# Side-chain changes in a nanobody against a DUF1491 family protein

The site on this DUF1491 family protein from Acetobacteraceae poses a problem of mixed chemistry. Its strands offer backbone groups and nonpolar side chains, while acidic and basic residues lie close by, so a binder must cover nonpolar surface without stranding charges. The binder here is a 125-residue nanobody. Every structure below, and every gain, loss or absence of effect, is a computed estimate and not a measurement.

Target sequence: MTARLKAGLWVRALLRQTAMQGHSAMVLRRGDEDAGAVIVVLIDRAGGLAVLREQAAFGEDEAGWTRVEVADQAALDAYLDRQRRYDPDLWVIELEVPAVSDPVEGTLGTRGAA

Starting nanobody: QVQLQESGGGLVQAGGSLRLSCAASGHTLSSYAVGWFRQAPGKEREFVGAIGRNGRRTSYADSVKDRFTISRDNAKNTVYLEMNNLKPEDTAVYYCAATERKGIDPFLEELFDYWGQGTQVTVSS

Folding the sequences together gives this model.
């Protein structure tokens, strides 16, 4: 039995898990509760920014996320605006991490794991 | 326990601007996420926008994006809602709300523990 976890459920689980670890997370935009794709914006205390885009398909042993580099806040805003226009069902979540350079993709999990 | 008081509401012509304030007492707002909500007569209260605990990110309802701006002044323990290019449909009672939760979906008003009394904004055509 394999079923993809609903986007809203996965997001709420992420918010809870992050809070239990003592880190901040915030929904910046709500997407479709069932099938919405997810973008995670990573921030850190040094002003670091990174973006994780949920992969539609991935190979074995991959984290299921594509990391997109953004140079600054303006580039991030432009990227998110383009993604929202392309996919109106998109979720955007801000996640505070100790360092955006750390490969958190492996601990974040995916909706595709049944 | 934090106590919130909104101010700055009033009557304004369409196309005009207002700045609302959400002043806090009892605790510093710097450890809270703060949201703005509004309720028009006969309608359910709806999300307007929010600013996160660390002040780095804001979120807005699509209907107000690019017209409304939320900012935080920690020295004054106050969060602001700047409303530009106001429209008659922006007429409502505006509420600020706060939560200590670290993982939040600010679109869900039930996650906010502390609420102000509201301030009326009326936009005439």
């Amino acid at each position: 039995m394999t079923a993809r976890l609903k986007a809203g459920l996965w997001v709420r689980a992420l918010l809870r898990q992050t809070a239990m670890q003592g880190h901040s997370a915030m929904v910046l935009r709500r997407g479709d509760e069932d099938a919405g794709a997810v973008i995670v914006v990573l921030i850190d205390r040094a002003g670091g920014l990174a973006v994780l885009r949920e992969q539609a398909a991935f190979g074995e042993d991959e984290a299921g996320w594509t990391r997109v580099e953004v140079a600054d806040q303006a580039a991030l805003d432009a990227y998110l605006d383009r993604q929202r226009r392309y996919d109106p069902d998109l979720w955007v979540i801000e996640l505070e991490v100790p360092a955006v350079s750390d490969p958190v993709e492996g601990t974040l999990g995916t909706r595709g794991a049944a | 326990q934090v106590q919130l008081q909104e101010s700055g509401g009033g009557l304004v012509q369409a196309g005009g601007s207002l700045r609302l304030s959400c002043a806090a007492s009892g605790h510093t707002l710097s450890s809270y996420a703060v949201g703005w909500f509004r309720q028009a007569p006969g309608k359910e209260r709806e999300f307007v926008g929010a600013i996160g605990r660390n002040g780095r990110r804001t979120s807005y309802a699509d209907s107000v994006k690019d017209r409304f701006t939320i900012s935080r002044d920690n020295a004054k323990n106050t969060v602001y809602l700047e409303m530009n290019n106001l429209k008659p449909e922006d007429t409502a009672v505006y509420y600020c709300a706060a939560t200590e939760r670290k993982g939040i979906d600010p679109f869900l008003e039930e996650l906010f523990d502390y609420w102000g009394q509201g301030t009326q904004v009326t936009v005439s055509s």

Numbering is sequential along each chain and follows no antibody scheme. Initially, the binder's CDR3 lies along the target strand around Ala25 to Val27, CDR2 reaches target Leu28 and Glu94, and framework residues Asp62 and Lys65 form salt bridges with target Arg29 and Asp81. Each candidate is made from, and compared with, the best design so far. All changes are to the binder.

## Gly103→Val and Asp105→Gly

In CDR3, Gly103 grazes target Leu15, Ala19 and Ala25, while Asp105 rests on target Val27 and forms a salt bridge with Arg30. With Gly103→Val and Asp105→Gly, the predicted affinity falls sharply. No reliable pose emerges. Crowding by valine and removal of the charge pair are both plausible causes.

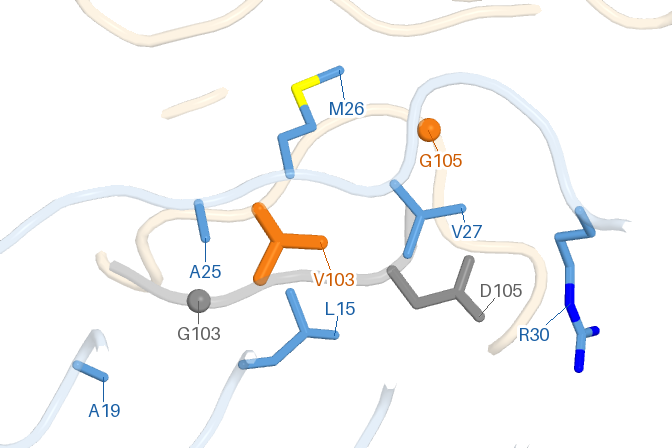
Gly103→Val and Asp105→Gly laid onto the earlier pose near target Leu15, Ala19 and Arg30, with old side chains gray, new ones orange and target residues blue. Here and below, any dashes link polar atoms that lie close in one sampled model; the text follows the consensus of the predictions, so the two can differ.

## Arg53→Tyr and Ser59→Pro

In CDR2, Arg53 brushes target Ser24, and Ser59 contacts target Leu28 and hydrogen-bonds to its backbone. The changes are Arg53→Tyr and Ser59→Pro, and the predicted outcome for binding is an improvement. Tyr53 settles against Ser24, and Pro59 covers target Met26 as well as Leu28. Added packing may outweigh the lost hydrogen bond, though neither change can be credited alone. Binder Arg57 also switches its salt bridge from target Glu94 to Asp77. Both changes are carried forward.

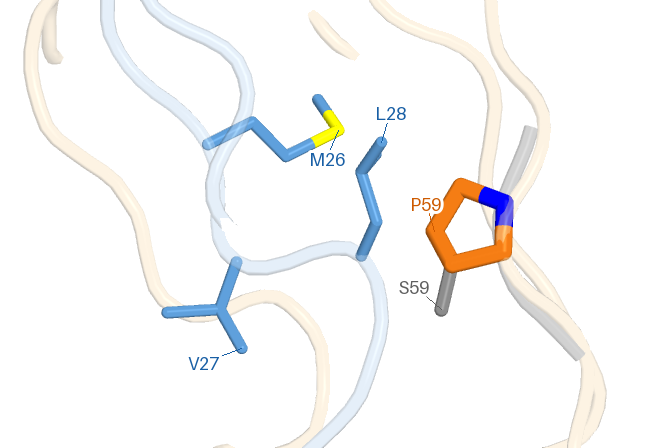
Ser59→Pro beside target Met26, Val27 and Leu28.

## Arg56→Gln and Ile104→Arg

Arg56 in CDR2 touches target Gly47 and hydrogen-bonds to the backbone of Asp44. Ile104 in CDR3 pairs its backbone with target Ala25 and Val27 and leans on Met26. Arg56→Gln with Ile104→Arg is predicted to make a much looser binder. No dependable pose is found. Arginine may suit the nonpolar Met26 poorly, and glutamine may fall short of Asp44.

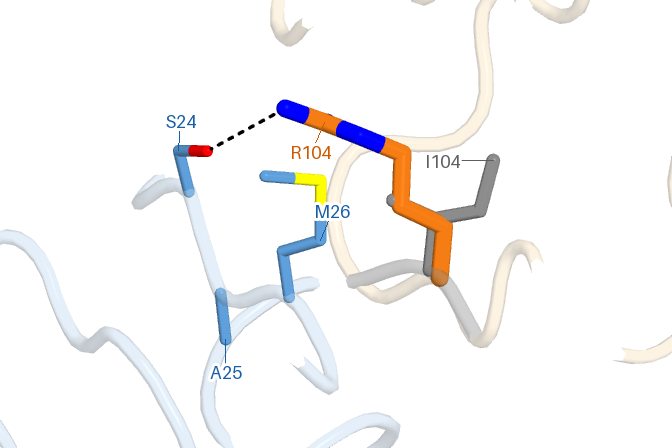
Ile104→Arg near target Ser24, Ala25 and Met26.

## Arg56→Tyr and Ile104→Asp

Arg56 again starts at target Asp44 and Gly47, and Ile104 on the Ala25 to Val27 strand. With Arg56→Tyr and Ile104→Asp, computed affinity drops steeply. The pose shifts, and Tyr56 meets target Ile43. Asp104 keeps the backbone pairing but leaves Met26, suggesting that a carboxylate cannot replace the nonpolar contact, although either change could be responsible.

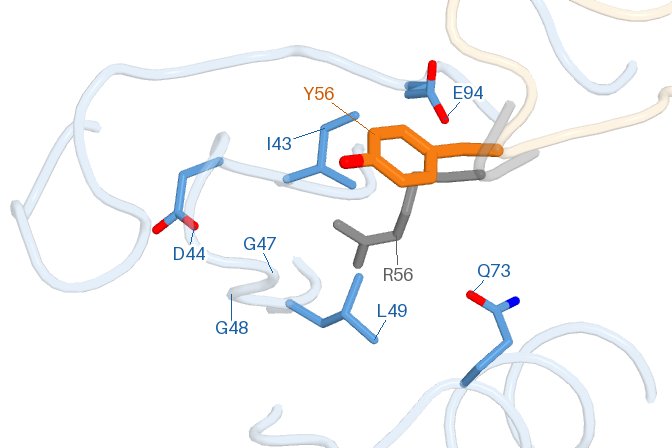
Arg56→Tyr near target Ile43, Asp44 and Gly47.

## Phe107→Leu

Phe107 in CDR3 spans target Val27, Leu28, Arg29 and Arg30. One change is made, Phe107→Leu, and the predicted outcome for binding is a large decline. Leucine retains only Arg30. Nonpolar character alone seems insufficient here, and the broad aromatic ring is probably what covers this stretch.

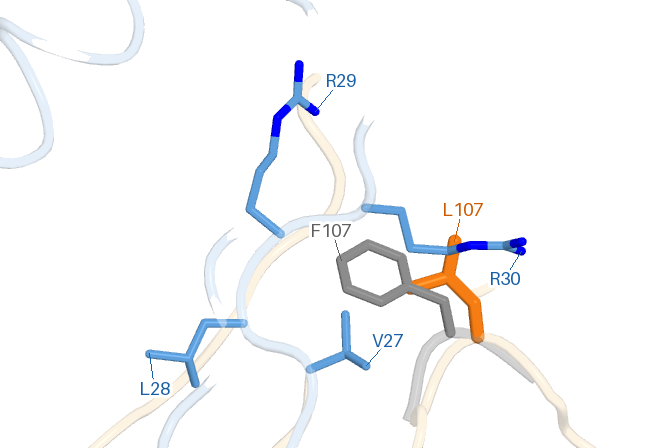
Phe107→Leu beside target Val27 to Arg30.

## Gly103→Phe and Ile104→Trp

Gly103 lies lightly against target Leu15, Ala19 and Ala25, and Ile104 sits on target Met26. Gly103→Phe with Ile104→Trp is expected to loosen binding greatly. The complex cannot be placed with confidence. Adjacent bulky rings may prevent the backbones from approaching closely enough to pair.

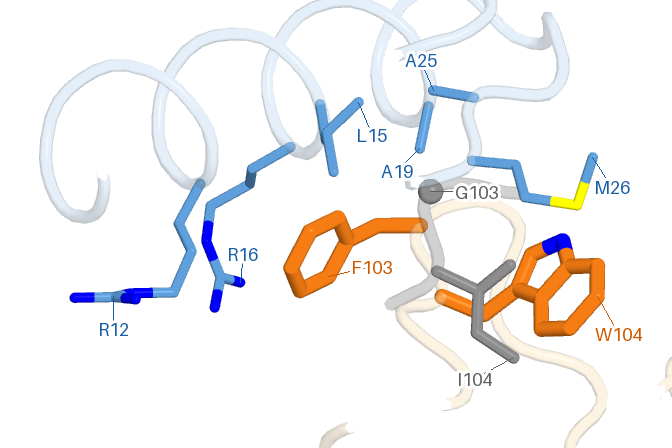
Gly103→Phe and Ile104→Trp near target Leu15, Ala19, Ala25 and Met26.

## Arg56→Met and Pro106→Leu

Arg56 bonds to the backbone of target Asp44, and Pro106 in CDR3 covers target Met26 and Val27. With Arg56→Met and Pro106→Leu, the predicted affinity falls a long way. Met56 only skims target Gln73 and Glu94, Leu106 keeps just Met26, and binder Pro59 loses Met26. Methionine lacks arginine's hydrogen-bond donors and leucine lacks proline's rigidity, and either loss could matter.

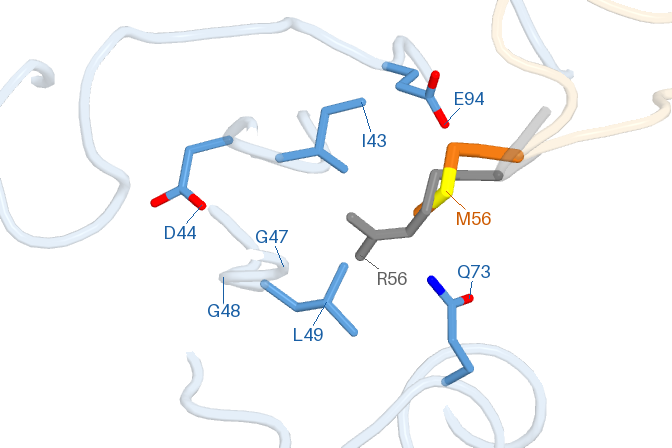
Arg56→Met near target Asp44, Gln73 and Glu94.

## Arg57→Met

Arg57 in CDR2 lies across target Leu28, Leu76 and Glu94 and forms a salt bridge with Asp77. The change is Arg57→Met, and the computed outcome for binding is an improvement. Methionine keeps the packing and bonds to Glu94 through its backbone, while binder Asn54 also gains a hydrogen bond to Glu94. An uncharged chain probably suits the leucines well enough to repay the lost salt bridge. Met57 is carried forward.

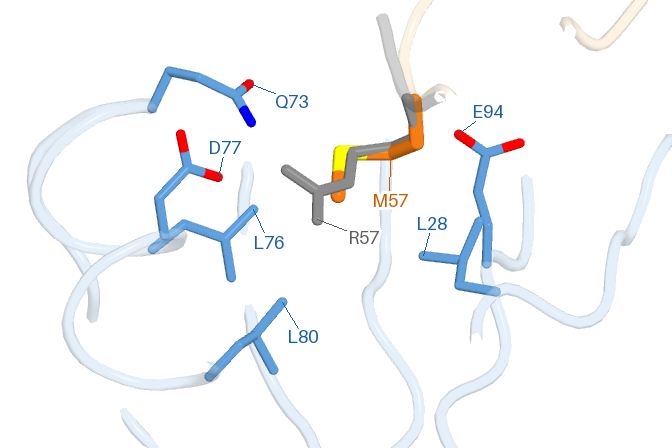
Arg57→Met among target Leu28, Leu76, Asp77 and Glu94.

## Gly103→Tyr and Ile104→Leu

Gly103 has only glancing contact with target Leu15, Ala19 and Ala25, and Ile104 rests on target Met26. Gly103→Tyr with Ile104→Leu is predicted to make the binder looser. Tyr103 presses on target Leu15, Arg16 and Ala19 and hydrogen-bonds to Arg16. Leu104 keeps the backbone pairing but loses Met26, and binder Asn54 releases Glu94. The ring's new contacts apparently do not offset these losses.

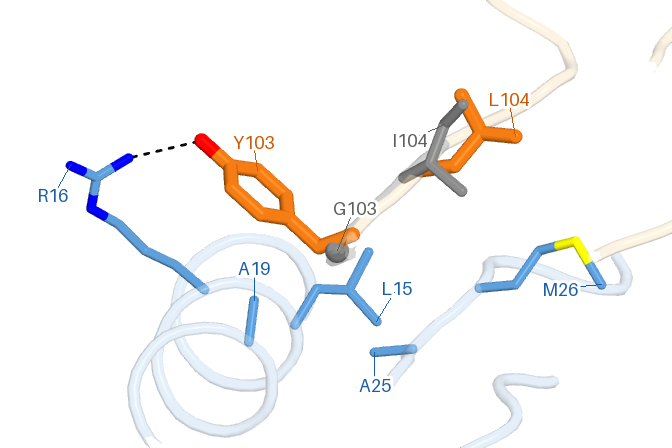
Gly103→Tyr and Ile104→Leu near target Leu15, Arg16, Ala19 and Met26.

## Arg101→Gln and Leu111→Glu

Neither Arg101 nor Leu111, both in CDR3, has lasting contact with the target. With Arg101→Gln and Leu111→Glu, the predicted affinity rises. The new residues also stay clear of the target, so contacts do not explain the gain. An effect on loop shape or net charge is possible. Both changes are carried forward.

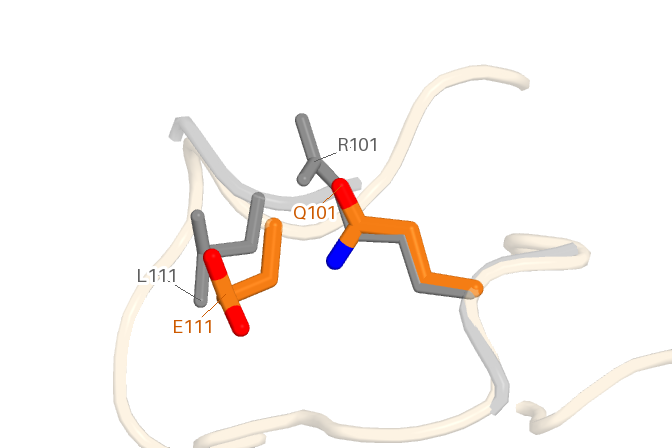
Arg101→Gln and Leu111→Glu, with no target residue close enough to draw.

## Asp105→Gly and Leu108→Ile

Asp105 pairs with target Arg30, which Leu108 in CDR3 only brushes. The changes are Asp105→Gly and Leu108→Ile, and the predicted outcome for binding is a severe decline. No reliable pose results. Both candidates with Gly105 behave this way, pointing to the lost salt bridge or added loop flexibility, though neither isolates it.

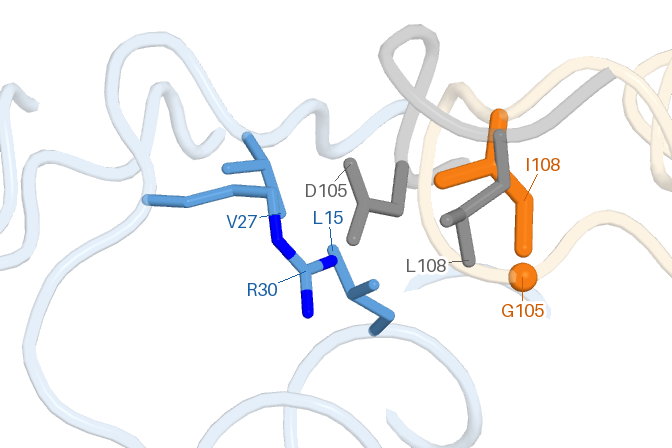
Asp105→Gly and Leu108→Ile laid onto the earlier pose near target Leu15, Val27 and Arg30.

## Arg56→Tyr and Phe107→Leu

Arg56 now touches target Ile43 and Gly47 and bonds to the backbones of Asp44 and Gly48, while Phe107 covers target Val27 to Arg30. Arg56→Tyr with Phe107→Leu is expected to give a looser binder. Tyr56 contacts target Ile43, Glu94 and Glu96, hydrogen-bonding to the last. Leu107 again holds only Arg30, which may suffice to explain the decline, given its earlier effect alone.

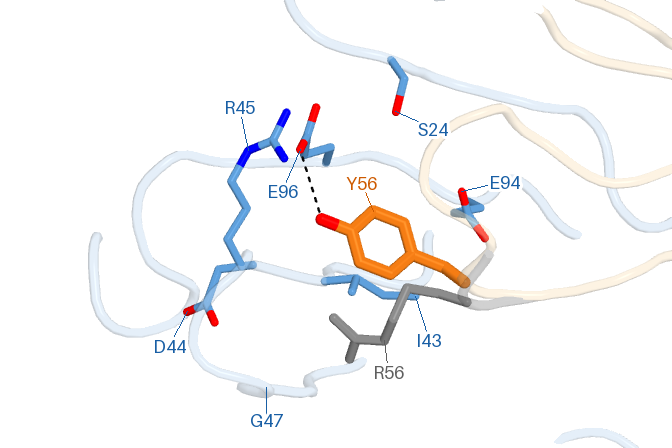
Arg56→Tyr near target Ile43, Glu94 and Glu96.

## Gly52→Ser and Ile104→Ala

Gly52 in CDR2 grazes target Met26, on which Ile104 rests. With Gly52→Ser and Ile104→Ala, the modelled affinity falls. Ser52 gains contact with Met26, whereas Ala104 loses it and keeps the backbone pairing. Binder Met57 also leaves target Leu76. Serine may be a poor substitute for isoleucine's nonpolar cover, or may itself disturb CDR2.

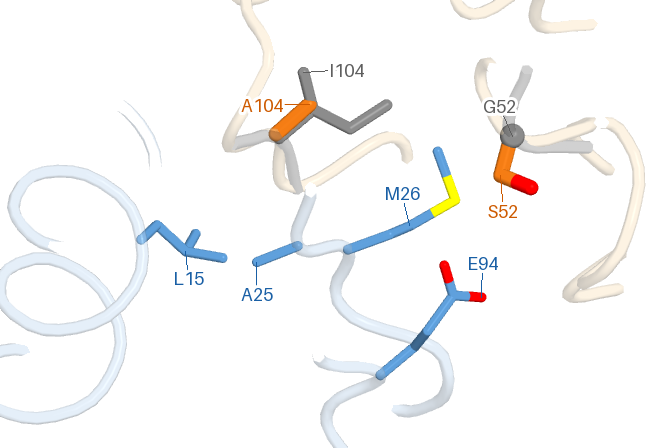
Gly52→Ser and Ile104→Ala around target Ala25 and Met26.

## Ile51→Phe and Asp105→Glu

Ile51 in CDR2 makes no persistent target contact, while Asp105 touches target Val27 and pairs with Arg30. The changes are Ile51→Phe and Asp105→Glu, and the predicted outcome for binding is a decline. Phe51 remains off the target. Glu105 keeps Val27 but trades Arg30 for target Arg12. The shorter acid may fit better, although Phe51 could also strain the binder internally.

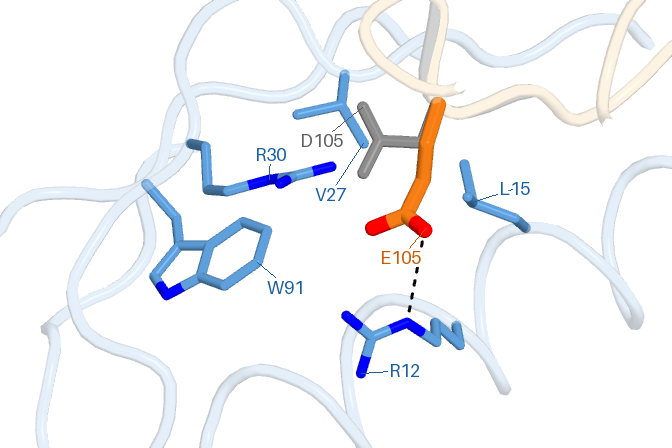
Asp105→Glu near target Arg12, Val27 and Arg30.

## Gly103→Ala

Gly103 just reaches target Leu15, Ala19 and Ala25. Gly103→Ala is predicted to make the binder neither tighter nor looser. The methyl group nestles against those residues, but binder Tyr53 loses target Ser24 and binder Lys102 loses Ala19. There seems to be room for alanine, with gains and losses roughly cancelling. Gly103 is retained.

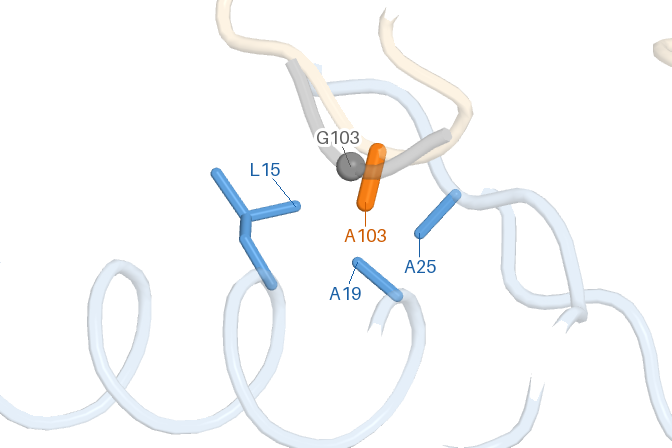
Gly103→Ala beside target Leu15, Ala19 and Ala25.

## Met57→Phe

Met57 lies on target Leu28, Leu76 and Glu94. With Met57→Phe, the predicted affinity stays about where it was. The ring additionally reaches target Val41 and Ile43, but the backbone bond to Glu94 disappears, as do the links from binder Arg56 to target Asp44 and binder Lys65 to target Asp81. Wider packing probably balances the lost polar contacts. Met57 is retained.

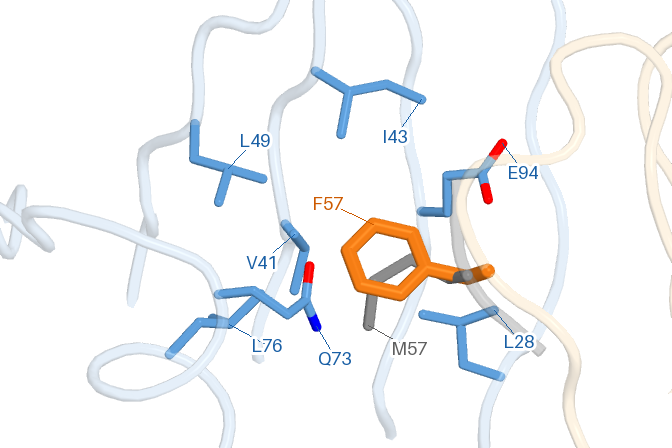
Met57→Phe among target Leu28, Val41, Ile43, Leu76 and Glu94.

## Ile104→Pro and Phe107→Tyr

Ile104 pairs its backbone with target Ala25 and Val27, and Phe107 spans target Val27 to Arg30. The changes are Ile104→Pro and Phe107→Tyr, and the computed outcome for binding is a decline. Tyr107 preserves the ring's contacts and adds a hydrogen bond to the Leu28 backbone. Pro104, lacking an amide hydrogen, loses the Ala25 bond and also leaves target Met26, making it the likelier cause.

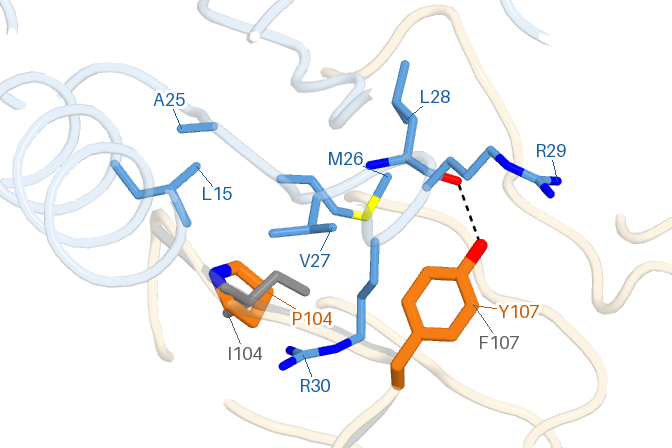
Ile104→Pro and Phe107→Tyr along target Ala25 to Arg30.

## Pro59→Tyr and Asp105→Tyr

Pro59 sits on target Met26 and Leu28, and Asp105 pairs with target Arg30. Pro59→Tyr with Asp105→Tyr is predicted to make a far looser binder. No trustworthy pose is obtained. Either ring might crowd the interface, and Tyr105 cannot form the salt bridge.

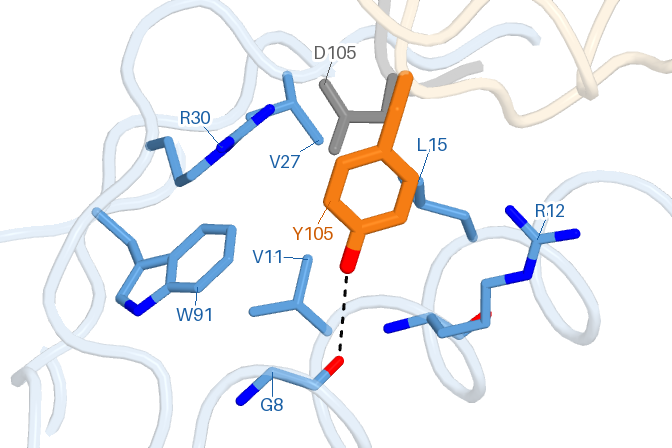
Asp105→Tyr near target Arg12, Leu15, Val27 and Arg30.

## Pro59→Ile

Pro59 bridges target Met26 and Leu28. With Pro59→Ile, the predicted affinity falls. Isoleucine holds Leu28 but misses Met26. Proline's compact ring therefore seems to supply a shape or backbone restraint that nonpolar character alone does not.

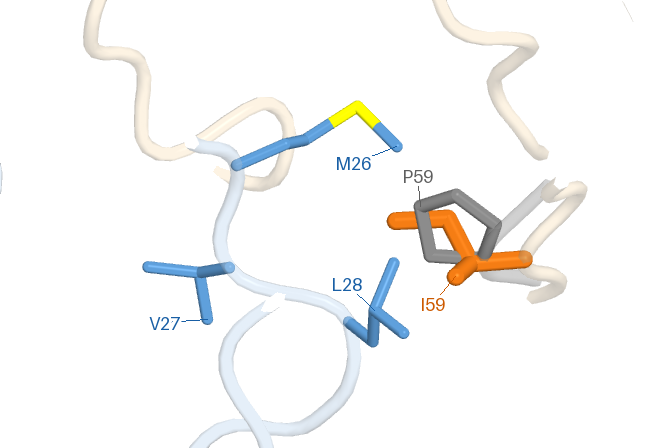
Pro59→Ile beside target Met26, Val27 and Leu28.

## The best design and what the predictions favor

The best design carries Arg53→Tyr, Arg57→Met, Ser59→Pro, Arg101→Gln and Leu111→Glu. It is predicted to bind far better than the starting nanobody, with a confidently modelled interface.

Final nanobody: QVQLQESGGGLVQAGGSLRLSCAASGHTLSSYAVGWFRQAPGKEREFVGAIGYNGRMTPYADSVKDRFTISRDNAKNTVYLEMNNLKPEDTAVYYCAATEQKGIDPFLEEEFDYWGQGTQVTVSS

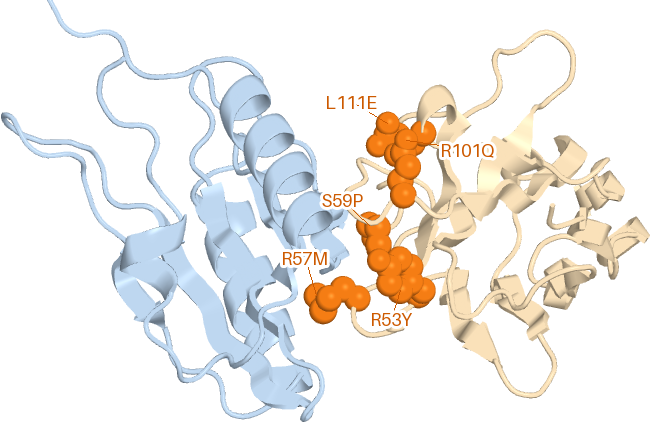
The final complex, with the target pale blue, the binder pale orange and side chains that differ from the start as orange spheres.

The predictions favor a CDR3 that pairs with the target strand through the backbones of Lys102 and Ile104. Its side chains are best kept as glycine or alanine at 103, isoleucine on target Met26 at 104, aspartate facing target Arg30 at 105, proline at 106 and an aromatic ring at 107. Evidence for positions 104 to 106 comes only from paired changes.

In CDR2, they favor methionine or phenylalanine at 57 against target Leu28 and Leu76, and proline at 59 against target Met26 and Leu28. Tyr53 on target Ser24, Arg56 bonding to the target backbone near Asp44, and the noncontacting Gln101 and Glu111 belong to the best combination, but none is tested alone. The framework salt bridges remain, also untested.

The predictions argue most directly against leucine at 107 and isoleucine at 59. They also discourage bulk at 103, charge or proline at 104, and removal of the acid at 105. New contacts offer little predicted benefit when they come at the cost of the hold on target Ala25 to Arg30.